The target was a DUF2845 domain-containing protein from Colwelliaceae, and the sequence used may represent a single domain of it. Its site spread across strands, loops and a little helix, and was rich in arginine and lysine.

Target sequence: MMKYTLVTLCVLALWTESIAAAERERATIRCKGGHVRGGMEKFKVMSICGTPLDSDVVSGADQVKVEKLLYKLKKSPSAPLIIFTFKGGRLFSIVESS

The binder was an antibody Fv, starting from these chains: VH: EVKLLESGPGLVQPSQTLSLTCTVSGFSLTDSEVSWVRQPPGKGLEWIAAIFPDGDASYNSALKSRLSINRDTSKSQVFLKMNSLQTEDTAIYFCTRSEGGGDLDYWGPGTMVTVSS VL: DIQMTQSPPSLSASLGDKVTITCQASQDIYDQVAWYQQKPGKAPRQLIRYASDLELGTPSRFSGSGSGRDFSFSISNVASEDIASYYCLQYDDLPTFGAGTKLEIK

Numbering runs sequentially along each chain. Residues marked heavy or light belong to the binder, and all others to the target. Every structure and every change in binding came from a computational model of the interface, and none was measured.

## Round 1: heavy Phe52

With asparagine in place of heavy Phe52, the predicted complex was far less stable. The phenylalanine, in CDR-H2, had rested against the target's Arg30, Gly34 and His35, whereas asparagine reached only Gly34. A small polar amide probably could not replace the broad face of a ring. The starting design remained the current lead.

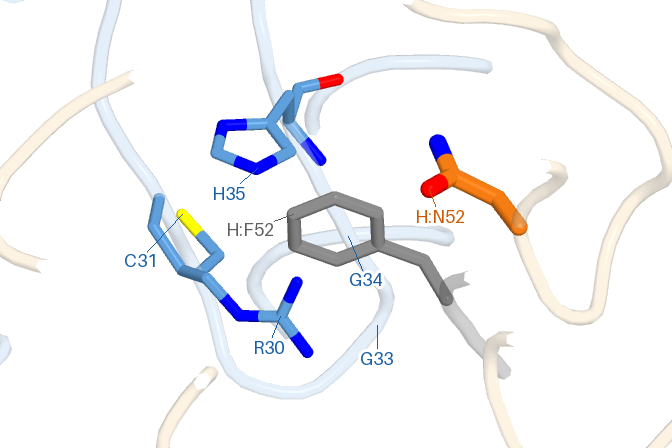
Asparagine (orange) in place of heavy Phe52 (gray), with target residues including Arg30, Gly34 and His35 in blue. Dashes in these pictures mark polar contacts in a single prediction; only those that persist from model to model count as bonds in the text.

## Round 2: heavy Asp54

Glycine in place of heavy Asp54 gave predicted binding about equivalent to the current lead's. This CDR-H2 aspartate had formed a backbone hydrogen bond with Gly33, packed against Gly33 and Ile48, and made a salt bridge with Lys44. Glycine held no lasting contact, and the binder shifted. Heavy Asp56 left Arg37 for Lys44, and heavy Phe52 gained Lys32 and Gly33, which may have offset losses that extended to heavy Pro53 and light Asp31. The substitution was not kept.

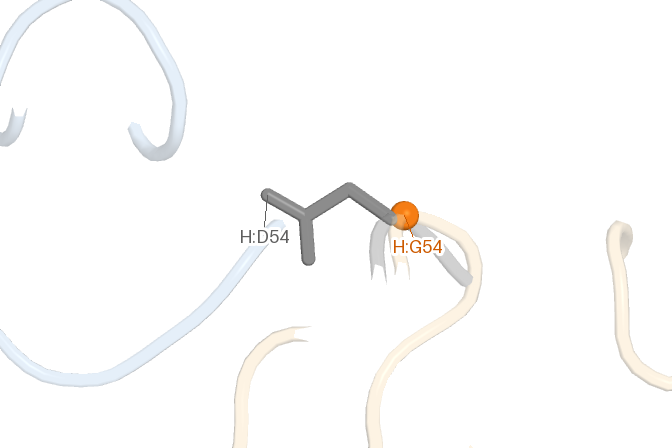
Glycine in place of heavy Asp54, with the old binder laid onto the new pose and no target residue near enough to draw.

## Round 3: light Asp28

According to the prediction, serine in place of light Asp28 made the binder about as good as before at holding the target. Both residues hydrogen-bonded to Arg24 through the CDR-L1 backbone, so the side chain's charge apparently mattered little. Aspartate stayed.

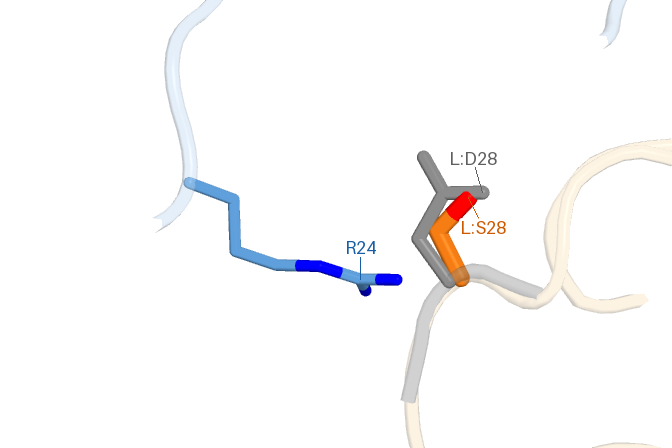
Serine in place of light Asp28, beside the target's Arg24.

## Round 4: light Tyr30

Following substitution of phenylalanine in place of light Tyr30, the modelled complex was less stable. The CDR-L1 tyrosine had packed against Arg24, Pro80 and Glu96 and hydrogen-bonded to Glu96. Phenylalanine still lay against Pro80 and Glu96 but lost the hydrogen bond and the Arg24 contact. Since the two residues differ only by a hydroxyl, that group probably anchored the ring. Tyrosine was retained.

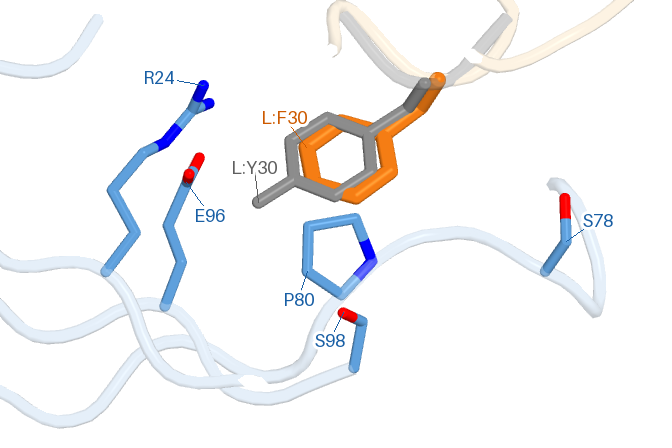
Phenylalanine in place of light Tyr30, near the target's Arg24, Pro80 and Glu96.

## Round 5: light Asp93

Compared with the current lead, alanine in place of light Asp93 produced roughly equivalent predicted binding. The CDR-L3 aspartate had only grazed Arg26, Thr28 and Arg30, and alanine still grazed the arginines. In this pose there seemed to be little to lose, and the lead was unchanged.

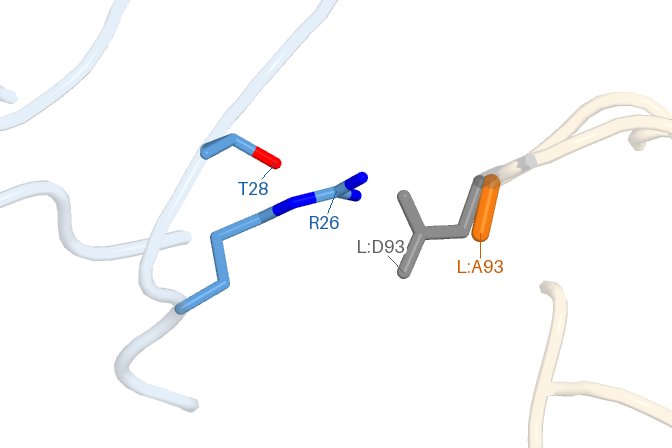
Alanine in place of light Asp93, near the target's Arg26 and Thr28.

## Round 6: light Gln32

The model found that tyrosine in place of light Gln32 left the binder's hold about the same. Glutamine, in CDR-L1, had both packed against Lys74 and hydrogen-bonded to it. Tyrosine kept the packing but bonded to the backbone of Lys75 instead, a seemingly even trade. Heavy Ser58, light Asp93 and light Leu94 also gained contacts with His35, to no net benefit. Glutamine stayed.

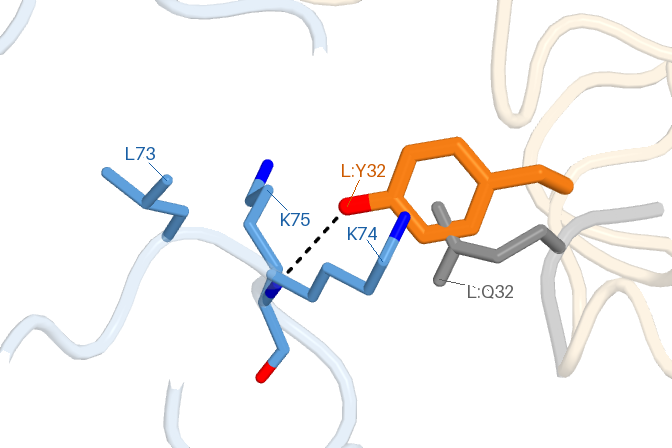
Tyrosine in place of light Gln32, beside the target's Leu73, Lys74 and Lys75.

## Round 7: heavy Pro53

With lysine in place of heavy Pro53, the predicted complex was about equally stable. Proline had packed against Gly33. Lysine touched both Gly33 and Lys32, hydrogen-bonding to the latter's backbone, and the His35 contacts of round 6 reappeared. However, neighbouring heavy Asp54 lost its backbone bond to Gly33. Gains and losses in CDR-H2 may have cancelled, and proline was retained.

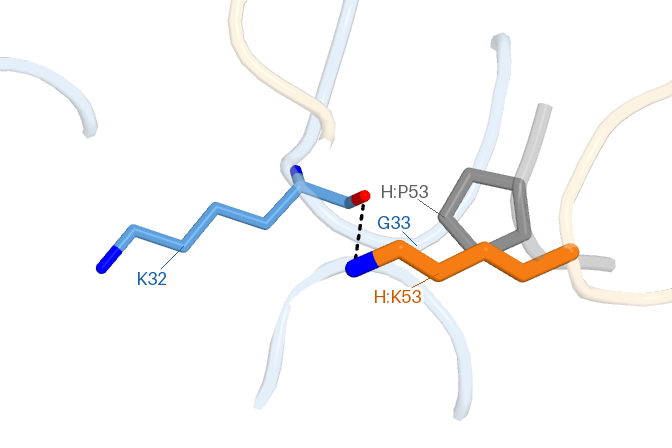
Lysine in place of heavy Pro53, beside the target's Lys32 and Gly33.

## Round 8: heavy Gly100

Aspartate in place of heavy Gly100 produced tighter predicted binding than the current lead. The CDR-H3 glycine had brushed Arg30 and Lys32, and aspartate only brushed Lys32 and Lys75, so direct contacts did not explain the gain. A negative charge near these lysines plausibly helped, since electrostatic attraction does not require close contact. This design became the current lead.

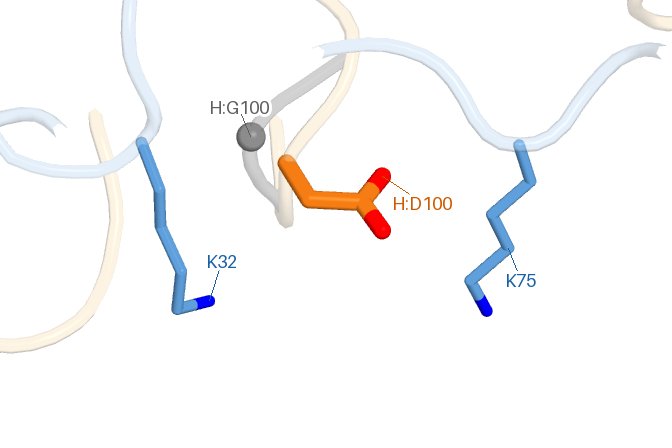
Aspartate in place of heavy Gly100, near the target's Lys32 and Lys75.

## Round 9: heavy Gly101

By the prediction, alanine in place of heavy Gly101 made the binder neither clearly better nor worse at holding the target. It preserved the CDR-H3 backbone hydrogen bond to Lys74, added one to Arg30, and packed against Lys74, as light Tyr50 now did too. A methyl group evidently fitted, but extra contacts did not guarantee improvement. Glycine stayed.

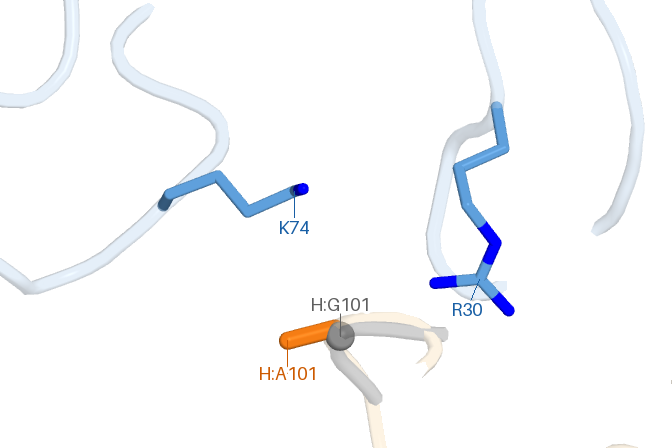
Alanine in place of heavy Gly101, with the target's Arg30 and Lys74.

## Round 10: light Gln27

After leucine was put in place of light Gln27, the computed stability was about the same. Either residue only skimmed Arg24, suggesting a peripheral position in CDR-L1. Elsewhere, Lys74 exchanged its bond with heavy Gly101 for a backbone hydrogen bond and a salt bridge with light Asp92, and heavy Ser58 bonded to His35. The substitution was set aside.

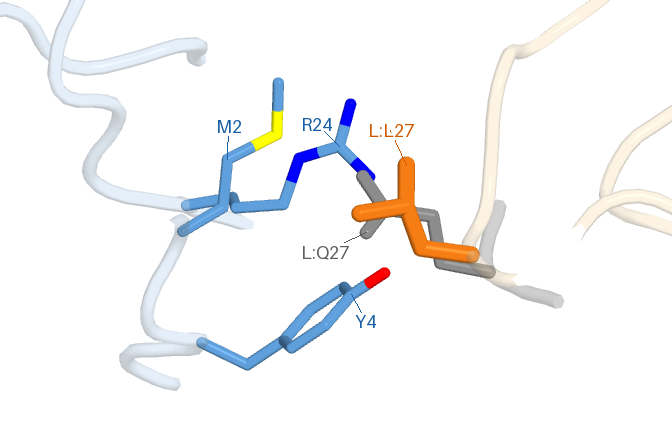
Leucine in place of light Gln27, with the target's Met2, Tyr4 and Arg24.

## Round 11: heavy Asp54

Glutamate in place of heavy Asp54 produced far looser predicted binding than the current lead. Despite its identical charge, it lost the contacts with Gly33, Lys44 and Ile48 and merely grazed Ser47. Heavy Phe52 and heavy Asp56 changed partners as in round 2, heavy Pro53 left Gly33, and light Asp93 lost a salt bridge that it made with Arg26 in this lead.

Glycine had given up the same direct contacts at little cost, albeit in an earlier lead, so their loss alone did not explain the drop. The longer side chain may have been hard to accommodate. Aspartate was retained.

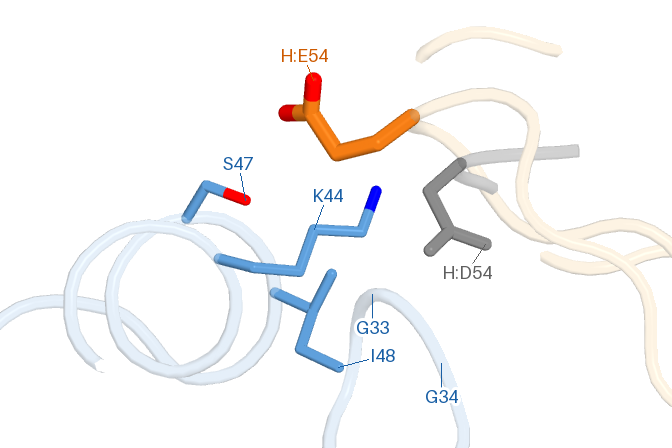
Glutamate in place of heavy Asp54, near the target's Gly33, Lys44, Ser47 and Ile48.

## Round 12: heavy Asp31

The prediction indicated that tryptophan in place of heavy Asp31 left the binder's hold essentially unchanged. Both residues made only glancing contact with Lys32, although heavy Glu99 gained a backbone hydrogen bond to Arg30. This CDR-H1 position probably lay too far out for a large ring to help. The lead kept aspartate.

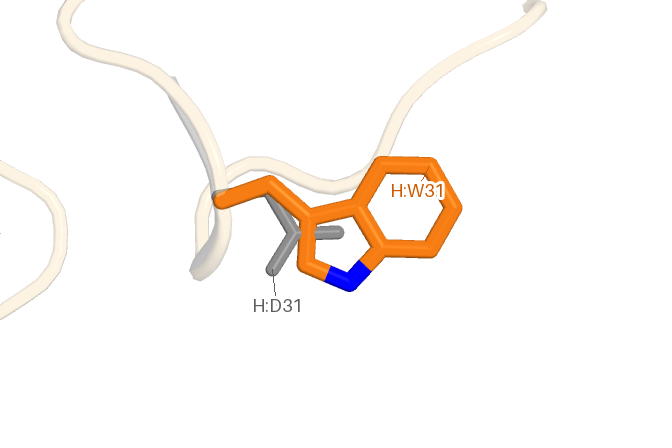
Tryptophan in place of heavy Asp31, with no target residue close enough to show.

## Round 13: light Asp92

With threonine in place of light Asp92, the modelled complex was more stable. The CDR-L3 aspartate had formed salt bridges with Arg24 and Arg26 and a backbone hydrogen bond to Arg26, but it also sat near the negatively charged Glu96. Threonine only lightly touched Arg26, Ile29 and Lys74.

New hydrogen bonds joined light Tyr30 to Arg24, heavy Ser58 to His35, and the backbone of heavy Glu99 to Arg30. Relief of the repulsion, perhaps aided by these bonds, apparently outweighed the lost salt bridges. This became the current lead, with heavy Asp100 carried forward.

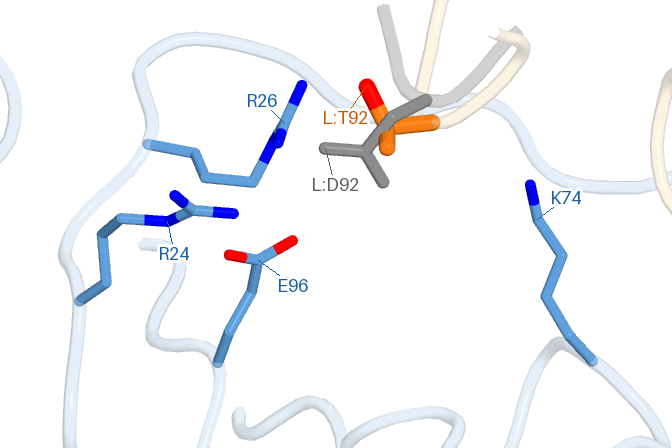
Threonine in place of light Asp92, among the target's Arg24, Arg26, Lys74 and Glu96.

## Round 14: heavy Phe52

Tyrosine in place of heavy Phe52 gave predicted binding comparable to the current lead's. The ring still covered Gly34 and His35, though it lost Arg30, and light Leu94 slipped off His35. Asparagine had also lost Arg30 yet fared far worse, which suggested that an aromatic ring against His35 mattered more. Phenylalanine stayed.

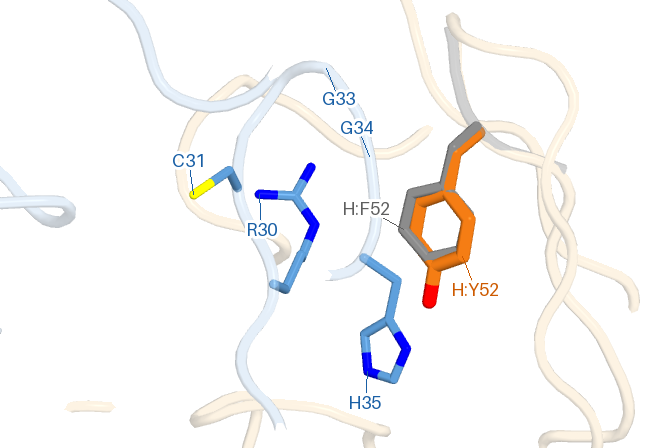
Tyrosine in place of heavy Phe52, with the target's Arg30, Gly34 and His35.

## Round 15: light Tyr50

According to the model, glutamate in place of light Tyr50 made the binder worse at holding the target. In this lead the CDR-L2 tyrosine packed against Lys74 and Ser76, whereas glutamate scarcely reached Ser76 and formed no salt bridge. Heavy Glu99 and heavy Asp100 lost their backbone bonds to Arg30, and heavy Asp100 lost a salt bridge it had by then formed with Lys32. Light Tyr30 gained only a contact with Ala79. A ring seemed to suit Lys74 better than an opposite charge did, and tyrosine was retained.

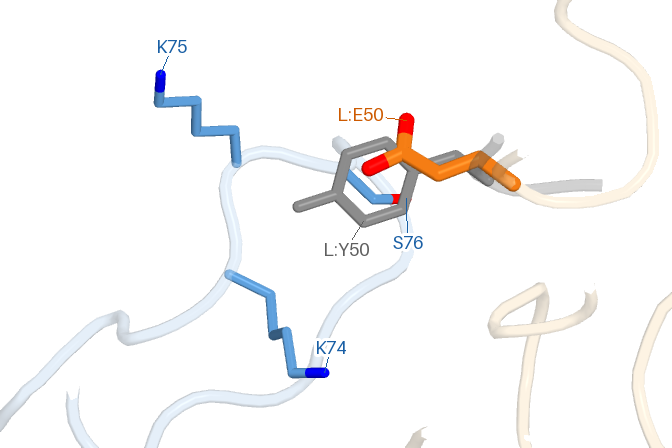
Glutamate in place of light Tyr50, near the target's Lys74, Lys75 and Ser76.

## Round 16: heavy Gly102

Following substitution of arginine in place of heavy Gly102, the predicted complex was far less stable. Glycine had just brushed Arg30, and arginine did no more than brush Arg30 and Lys74. The backbone bonds from heavy Glu99 and heavy Asp100 to Arg30 disappeared, as did the bond from light Tyr30 to Arg24. A bulky positive side chain near basic target residues probably disturbed CDR-H3. Glycine stayed.

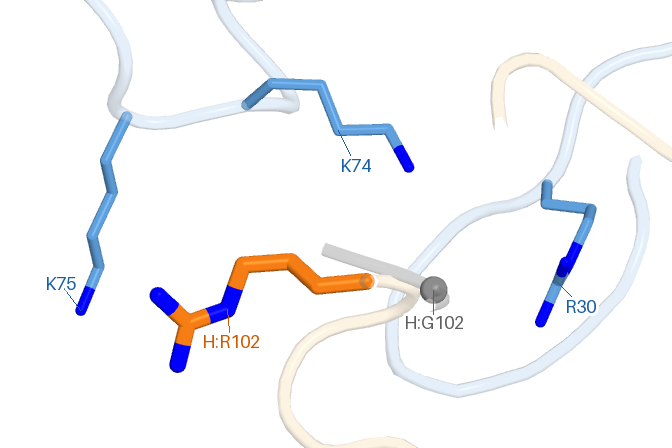
Arginine in place of heavy Gly102, near the target's Arg30, Lys74 and Lys75.

## The resulting design

The best design overall came from round 13, with aspartate in place of heavy Gly100 and threonine in place of light Asp92. It was predicted to bind far better than the start, with a confidently modelled interface.

Final sequence: VH: EVKLLESGPGLVQPSQTLSLTCTVSGFSLTDSEVSWVRQPPGKGLEWIAAIFPDGDASYNSALKSRLSINRDTSKSQVFLKMNSLQTEDTAIYFCTRSEDGGDLDYWGPGTMVTVSS VL: DIQMTQSPPSLSASLGDKVTITCQASQDIYDQVAWYQQKPGKAPRQLIRYASDLELGTPSRFSGSGSGRDFSFSISNVASEDIASYYCLQYTDLPTFGAGTKLEIK

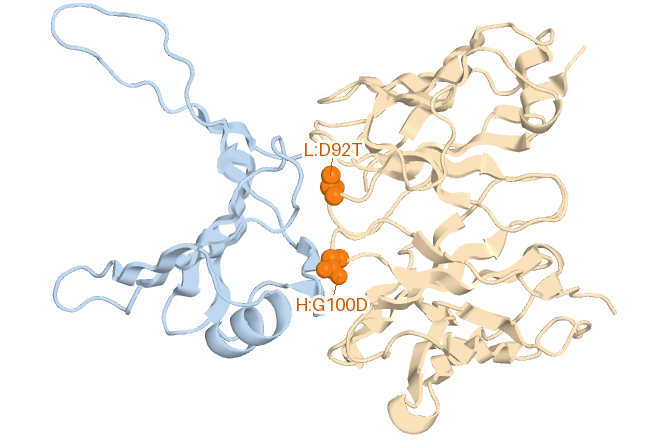
The whole final complex, with the target pale blue, the binder pale orange and the changed side chains as orange spheres.

## What the target wanted

The predictions favored aromatic side chains at key points: phenylalanine or tyrosine at heavy 52 against Gly34 and His35, tyrosine with its hydroxyl at light 30 beside Glu96, and tyrosine at light 50 against Lys74.

They also favored well-placed negative charge. In the final model, heavy Asp100 paired with Lys32, heavy Glu33 with Arg30, heavy Asp54 with Lys44 and heavy Asp56 with Arg37, although heavy Glu33 and heavy Asp56 were never varied. At light 92, close to the target's Glu96, neutral threonine was preferred. Small residues suited heavy 101 and 102, in the CDR-H3 stretch whose backbone held Arg30 and Lys74.

The substitutions tried at heavy 31 and 53 and at light 27, 28, 32 and 93 made little predicted difference. The predictions argued against replacing the key rings with smaller polar residues, removing the hydroxyl of light Tyr30, lengthening heavy Asp54 to glutamate, or putting a large positive side chain at heavy 102.